# Fitting an antibody to the small subunit of exodeoxyribonuclease 7

How does an antibody hold a surface that mixes opposite charges and offers few large hydrophobic side chains? That is the problem posed by the small subunit of exodeoxyribonuclease 7 from Alphaproteobacteria. Its helices present acids alongside arginines, and a glycine-rich turn carries a lysine. Burying such groups costs them their water, so a binder must offer something in return.

The target sequence is: MADDIAALSFEDALAELETIVRGLEGGKQKLEEAITCYERGATLRRHCEAKLAEAEARVQAIVERADGSLALKAMD

The starting antibody Fv is: VH: EVQLQESGPGLVKPSQSLSLTCTVTGYSITSGSDWNWLRQLPGNKLEWMGYIKDYGYTLYNPSLKRRISITRDTSKNQFFLQLNSVTTEDTATYYCARWGEDNLFGMDYWGQGTSVTVSS VL: DIQMTQTTSSLSASLGDRVTISCRASQDVFSFLNWYQQKPDGTVKLLIYYADDLESGVPSRFSGSGSGTDYSLTISNLDQDDIATYFCQQGFRPPYTFGGGTKLEIK

The predicted pose of the binder on its target:
């Protein structure tokens, strides 16, 4: 995984991922460049998923503290 | 044809807020694209400040993140720049621009630019 | 941040000449590289996007090339209307950074 990706915020990683996806969908890239972009996009996607999961866990912890129990309304 | 026009005061005092409006005609700001603010500082230094997407999501240059806000009024087809706590270093020509629906197309339409001076 | 470098800040040439303006990125930008023309009155126009694609309405005497970290804009058959400052810009990753510009003058 590229070290520069690990340091990106969710927002910055998402913006780069959008760029890569649009480039691949445009179909103008040479094969080797397209493969490199695809691999980088997969790493970015995993990074974004990890950041989202972290944020979800933080929200869940806040709801549990505020409620004083584990009863979670309409979160299913 | 898509057109963008910047408007706002040309003189702002230090420590106050800079507020600019971009009026868009020929294309709905909710129908696509990223709606950007940029500025040109002394020495030809072009700086991307941030954008608001057609669906309202914003992204800011980290160098400005604590001071910048980009908002919009979809009923008037306008989007706005607010830059807080300005100093003389914020003296620049400010541009609004459309980044097409595909990042491959770059910023295809620009406003004419508006000069803003920050001074006492 | 990805730094964009245009080593030549000013370029002087004659009408009809061919000139090439260089741009280097501090890391690979995967051809997400655009070129803009800023006229003396301050107006800005997109010339080239995705390294070598010509924007609609731009004369074919403008062309772009390059990949990876090294990109170029070539202007053939220089015309009076080409007096401007030319900027490269990477559109790969925010903040979307610009080169320092190359001012073209006709001698």

Numbering runs sequentially along each chain. Antibody residues are marked heavy or light, and unmarked residues belong to the target. All structures here are predicted, and every binding outcome is computed from them rather than measured. Each trial edits the current lead, the best design so far, and is compared with it.

## The heavy loops and light CDR3

Trial 1 makes heavy Y55N/E101D, in CDR2 and CDR3. The starting design has no reliable modelled position on the target, so neither old residue has known partners. My read on the prediction is probably no real difference in affinity. The variant also fails to settle, and the starting design remains the current lead.

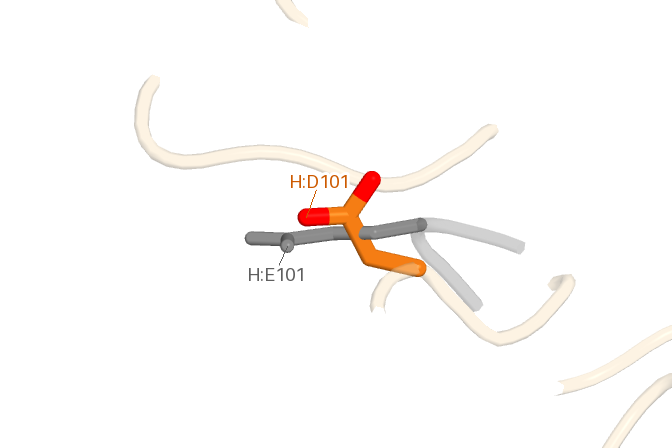
Heavy E101D has no target residue near enough to draw; close-ups show old side chains in gray, new ones in orange and target residues in blue. Here and below, any dashes link polar atoms that lie close in one sampled model; a bond that most other predictions lack is treated as absent in the text.

Trial 2 pairs heavy N103K with light R93D, again without known contacts for the old residues. The predicted grip on the target tightens, and this variant becomes the current lead. A defined complex appears, with heavy K103 lying against T19 and R22. Light D93 touches E16 but sits uncomfortably near its negative charge and that of D12. The lysine's long hydrocarbon stem may help, though neither edit can be credited alone.

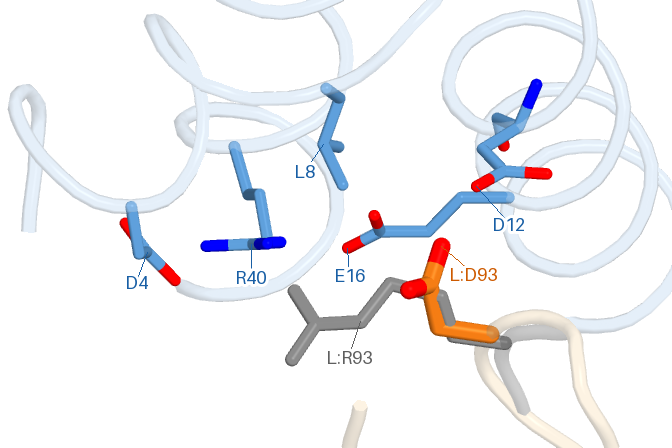
Light R93D is shown with target D4, L8, D12, E16 and R40.

Trial 3 combines heavy Y57S with light Y50L/F92Y. Heavy Y57 grazes E11, light Y50 rests against Q29 and hydrogen-bonds to E33, and light F92 contacts E16, I20 and R40. If these edits go ahead, the current lead is expected to be by far the better binder. The variant has no dependable placement. Leucine cannot make the tyrosine's hydrogen bond, which is one possible cause among the three edits.

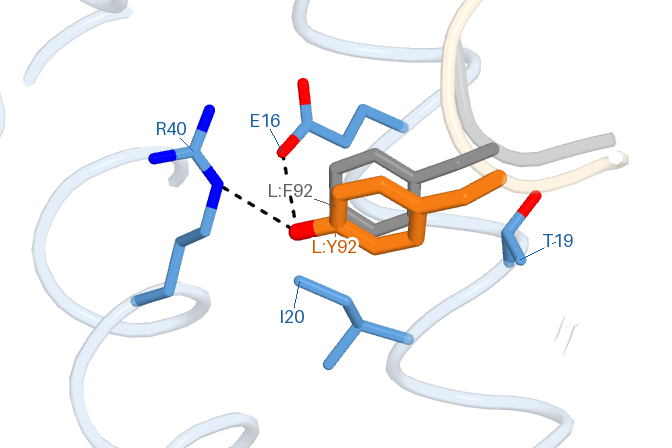
Light F92Y is shown with target E16, T19, I20 and R40.

## Around K28 and the central helix

Trial 4 makes light Y49D, at a framework position that only brushes K28. I read the prediction as a probable gain in affinity, and the edit is carried forward. Light D49 forms a salt bridge with K28, so charge pairing likely beats a glancing aromatic contact. Elsewhere, the backbone at heavy G100 and D102 gains hydrogen bonds to R22, heavy K103 reaches G26, and heavy K53 no longer crowds the positive charge of R22.

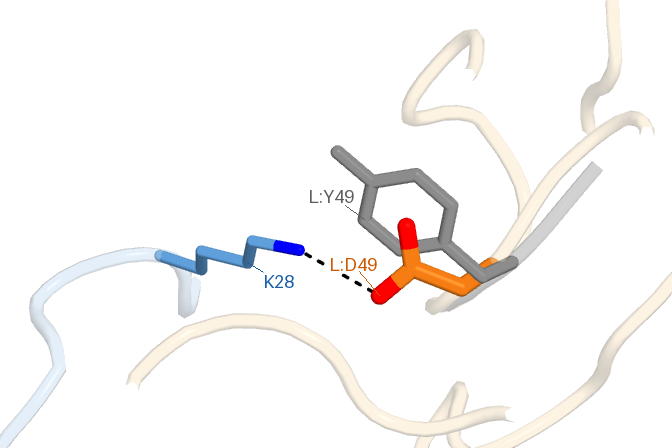
Light Y49D is shown with target K28.

Trial 5 joins heavy D102S/L104Y to light D93R. Both old heavy residues make backbone hydrogen bonds to R22, while light D93 lies against the similarly charged E16. The modelled grip loosens, so the current lead stays. Light R93 forms salt bridges with D4 and E16 and touches L8, but approaches the positive R40. Heavy Y104 meets K28, heavy S102 has no lasting contact, and light Y50 loses its bond to E33. Losing the bonds to R22 may outweigh the new charge pairs.

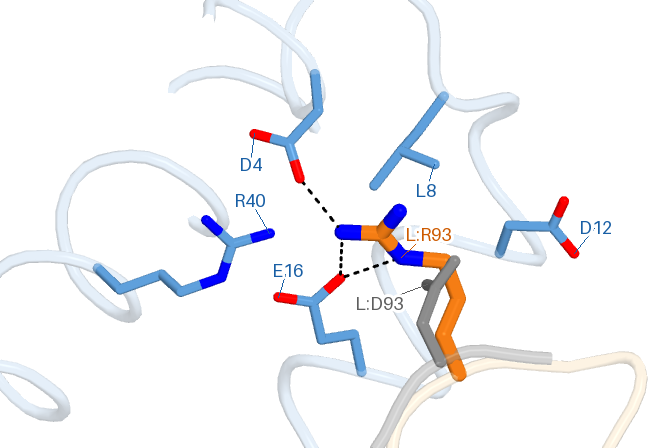
Light D93R is shown with target D4, L8, D12, E16 and R40.

Trial 6 makes heavy F105Q and light D53Y. Heavy F105 covers R22, G23 and K28, and light D53 forms a salt bridge with K28. With these edits, the current lead is predicted to remain the better binder. Light Y53 touches K28 and hydrogen-bonds to its backbone, but heavy Q105 finds no steady partner, and heavy G100 and D102 release R22. A flexible, polar glutamine may be a poor substitute for the ring.

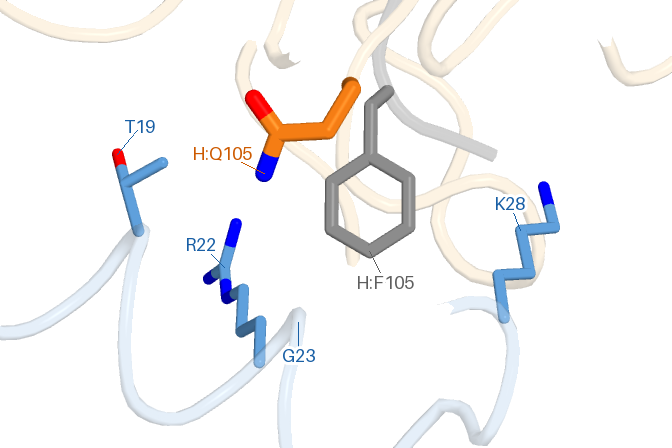
Heavy F105Q is shown with target T19, R22, G23 and K28.

Trial 7 makes light G91Y, where the glycine scarcely reaches T19. The prediction points to a probable loss in affinity, and the edit is dropped. Light Y91 presses against T19 and makes a backbone hydrogen bond to it, while light F32 gains I20. However, heavy G100 and D102 let go of R22, and heavy K103 leaves G26. The added bulk may shift the antibody, so that a local gain costs contacts elsewhere.

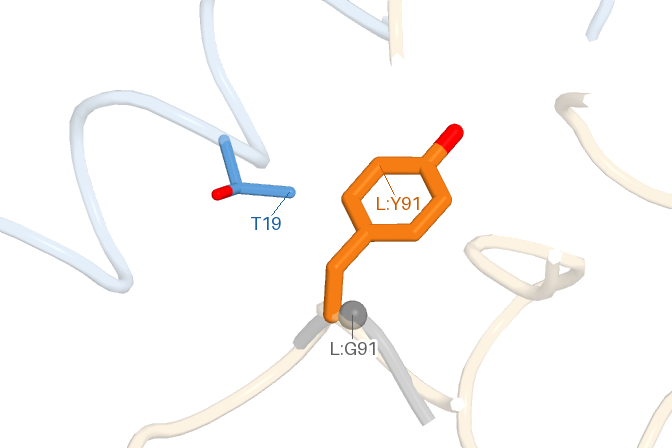
Light G91Y is shown with target T19.

Trial 8 combines heavy Y57F/L59F with light D49E. Heavy Y57 skims E11, heavy L59 skims E11, D12 and A15, and light D49 pairs with K28. The grip is predicted to loosen, leaving the current lead in place. Heavy F59 fits more closely against the same residues, but heavy F57 and light E49 hold nothing steadily, and heavy G100 and D102 again release R22. Glutamate keeps the charge, yet its extra length may misplace it.

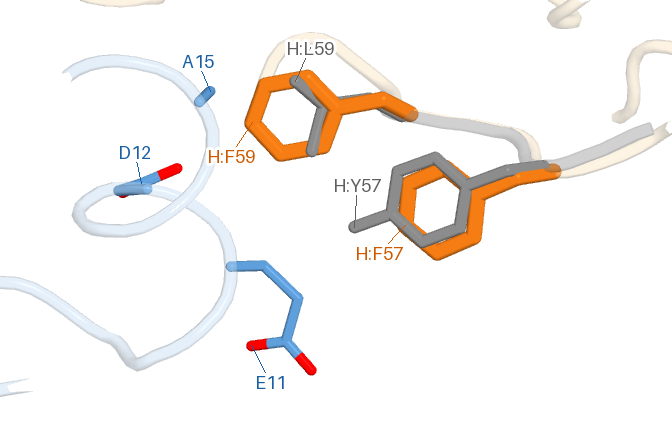
Heavy L59F/Y57F is shown with target E11, D12 and A15.

## The CDR3 loops and their neighbours

Trial 9 pairs heavy F105Y with light Y96M. Heavy F105 lies across R22, G23 and K28, while light Y96 just reaches A15. Should these edits go ahead, the current lead is expected to be much the stronger binder. No reliable complex emerges, so contacts cannot tell us which edit is responsible.

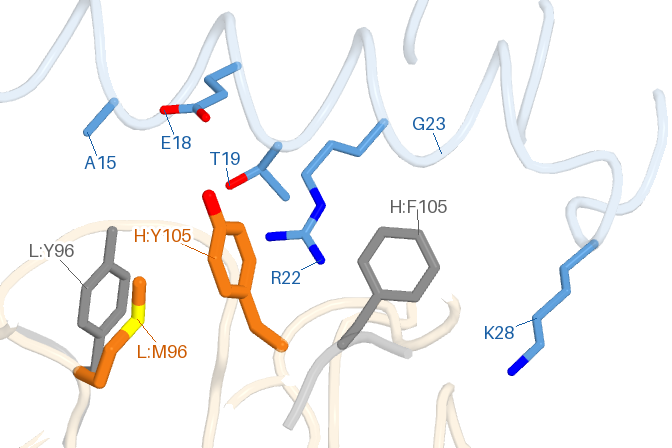
Heavy F105Y and light Y96M are shown with target A15, E18, T19, R22, G23 and K28.

Trial 10 repeats heavy F105Y, now with light Y96F, so the same old contacts are at stake. My reading is a probable loss in predicted affinity, and the current lead stays. The placement is again uncertain. The setback is smaller than with methionine, suggesting that a ring suits light position 96 better. The heavy edit is never tested alone.

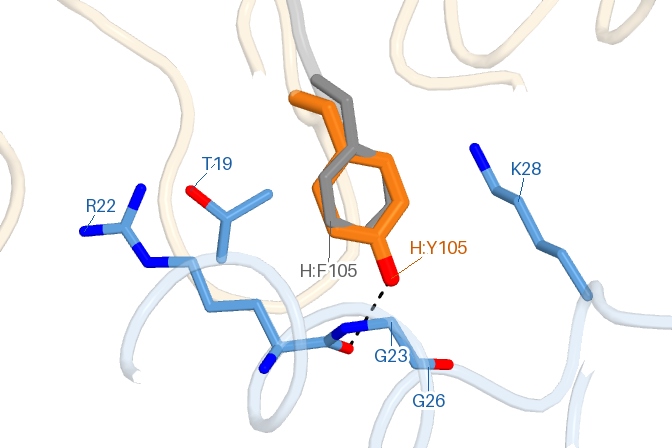
Heavy F105Y is shown with target T19, R22, G23, G26 and K28.

Trial 11 makes light D53P/P94K. Light D53 pairs with K28, and light P94 rests on D12 and A15. The computed grip loosens sharply, and both edits are discarded. The variant has no trustworthy position to inspect. Proline restricts the backbone, so adding one and removing another may reshape both loops.

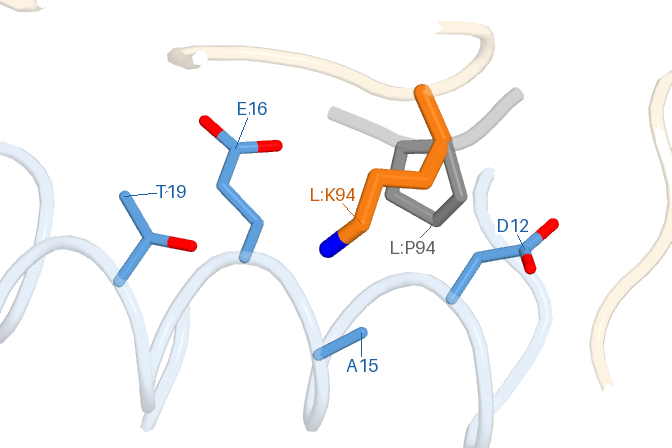
Light P94K is shown with target D12, A15, E16 and T19.

Trial 12 combines heavy G100E with light D93K. Heavy G100 binds R22 through its backbone, and light D93 sits against E16. Set against this variant, the current lead is predicted to bind better. Light K93 touches E16 and forms a salt bridge with D4, though it nears R40. Heavy E100 has no stable contact, heavy D102 releases R22, and heavy K103 leaves G26 and K28. The heavy loop may need glycine's flexibility here.

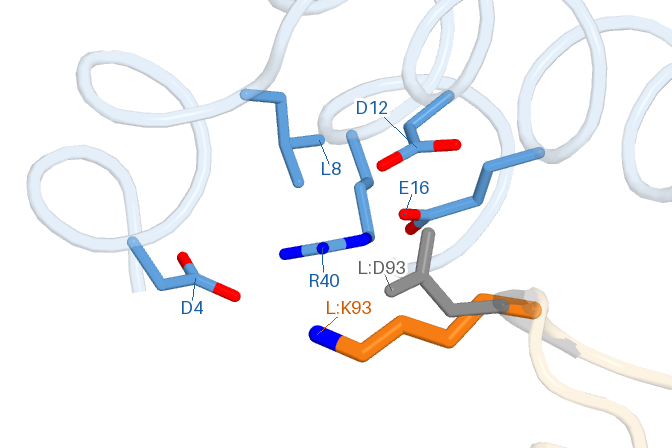
Light D93K is shown with target D4, L8, D12, E16 and R40.

Trial 13 makes heavy F105G alone, removing the ring that meets R22, G23 and K28. I read this as a probable loss in modelled affinity, so the current lead is kept. The glycine makes no lasting contact, and heavy D102 and K103 lose contacts too. This position probably needs to provide a nonpolar surface, support for the loop, or both.

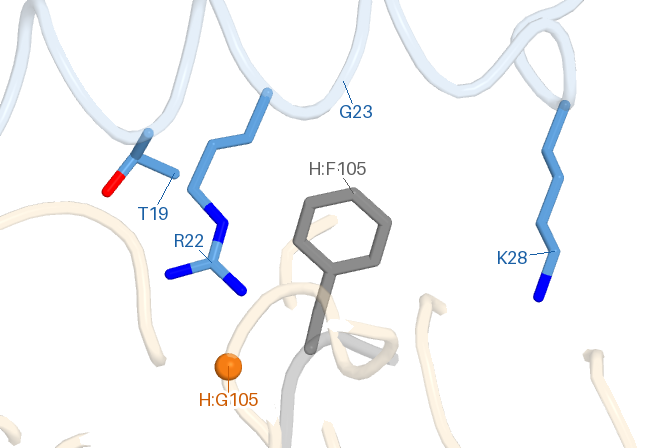
Heavy F105G is shown with target T19, R22, G23 and K28.

## The acidic patch and the glycine-rich turn

Trial 14 makes light D53L/F92L/D93R. Light D53 pairs with K28, light F92 contacts E16, I20 and R40, and light D93 abuts E16. The predicted grip tightens, giving a new current lead. Light L53 rests against K28 without a salt bridge. Light L92 touches E16 and makes a backbone hydrogen bond to T19, and light F32 gains I20. Light R93 touches L8 and forms salt bridges with D4 and E16, although it lies near R40.

These gains apparently outweigh the loss of the heavy G100 and D102 bonds to R22. The same arginine belongs to a losing combination in trial 5, so its value must be judged together with the accompanying edits.

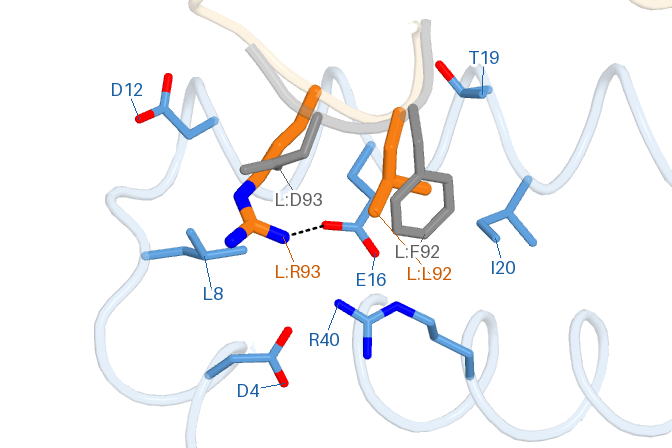
Light D93R/F92L is shown with target D4, L8, D12, E16, T19, I20 and R40.

Trial 15 makes heavy L59R/L104Y/F105P. In the current lead, heavy L59 grazes E11 and A15, heavy L104 rests on G23, and heavy F105 now only brushes K28. If these edits go ahead, the current lead is expected to be outperformed, so the variant takes its place. Heavy R59 forms a salt bridge with D12 and a hydrogen bond to the E11 backbone. Heavy Y104 covers G23, G26, K28 and Q29, hydrogen-bonding to the backbone of G23 and K28. Heavy P105 meets R22, heavy K103 pairs with E25, and light R93 gives up D4.

Glycines leave the target's backbone exposed, which likely suits a flat ring that can also hydrogen-bond. Heavy L104Y is part of the loss in trial 5, so the neighbouring proline may help to position it, but no edit is isolated here.

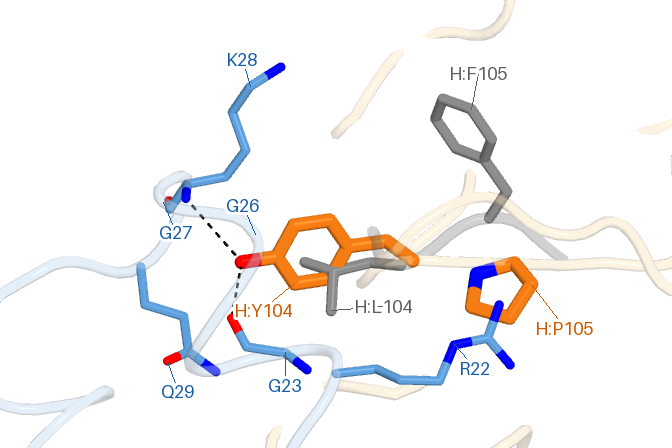
Heavy L104Y/F105P is shown with target R22, G23, G26, G27, K28 and Q29.

## The light chain across T19 and I20

Trial 16 makes light F32T/G91S. Light F32 spans T19, I20 and G23, while light G91 lightly touches T19. My read on the prediction is probably a large loss in affinity, and the current lead stands. Light T32 keeps only T19, and light S91 adds nothing. Light F30 and L92 pick up I20, but heavy K103 loses its salt bridge and heavy Y104 its bond to G23. Threonine is likely too small to replace the ring.

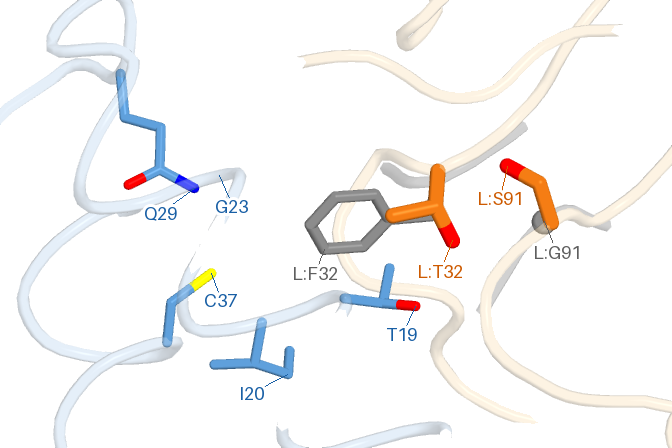
Light F32T/G91S is shown with target T19, I20, G23, Q29 and C37.

Trial 17 makes light S31R/F32E/Y50W. Light S31 skims E33, light F32 covers T19, I20 and G23, and light Y50 touches and hydrogen-bonds to Q29. The modelled grip loosens greatly, so the edits are dropped. Light R31 gains a salt bridge with E33, but light E32 retains only T19, and light W50 contacts Q29 without the hydrogen bond. Both replacements of light F32 accompany large losses, suggesting that this uncharged patch needs hydrophobic cover.

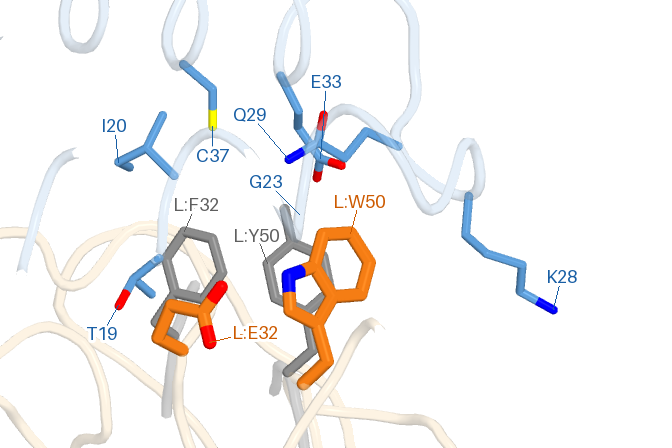
Light F32E/Y50W is shown with target T19, I20, G23, K28, Q29, E33 and C37.

## What this target wants

The best design overall comes from trial 15. It carries heavy L59R/N103K/L104Y/F105P and light Y49D/D53L/F92L, with light R93 restored. Its interface is modelled with confidence, and it is predicted to bind far better than the start.

Its sequence is: VH: EVQLQESGPGLVKPSQSLSLTCTVTGYSITSGSDWNWLRQLPGNKLEWMGYIKDYGYTRYNPSLKRRISITRDTSKNQFFLQLNSVTTEDTATYYCARWGEDKYPGMDYWGQGTSVTVSS VL: DIQMTQTTSSLSASLGDRVTISCRASQDVFSFLNWYQQKPDGTVKLLIDYADLLESGVPSRFSGSGSGTDYSLTISNLDQDDIATYFCQQGLRPPYTFGGGTKLEIK

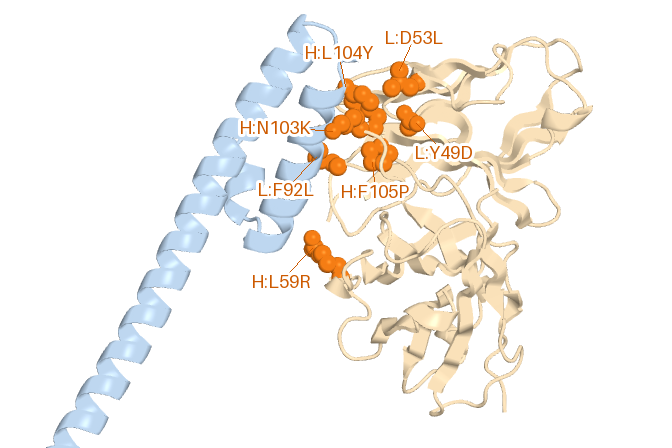
The whole final complex shows the target in pale blue, the binder in pale orange and side chains that differ from the start as orange spheres.

The predictions favor long, positive side chains facing the target's acids: heavy R59 at D12, heavy K103 at E25 and light R93 at E16. They favor aromatic cover from light F32 over T19, I20 and G23, with light F30 against T36 and R40. Around the turn, they favor tyrosines that both pack and hydrogen-bond, heavy Y104 at G23 and K28 and light Y50 at Q29.

Compact nonpolar residues complete the fit, with heavy P105 at R22, light L53 at K28 and light L92 at E16. The backbone of heavy E101 and D102 also holds R22. Light D49 helps when introduced, although its salt bridge is not among the final contacts.

The predictions argue against bulk at light 91, glycine at heavy 105 and, less certainly, small or charged residues at light 32. Most edits come in groups, so these preferences are firmest as a set. Above all, avoid judging an edit by its own new contact, because a salt bridge gained in one place can come with a weaker predicted interface overall.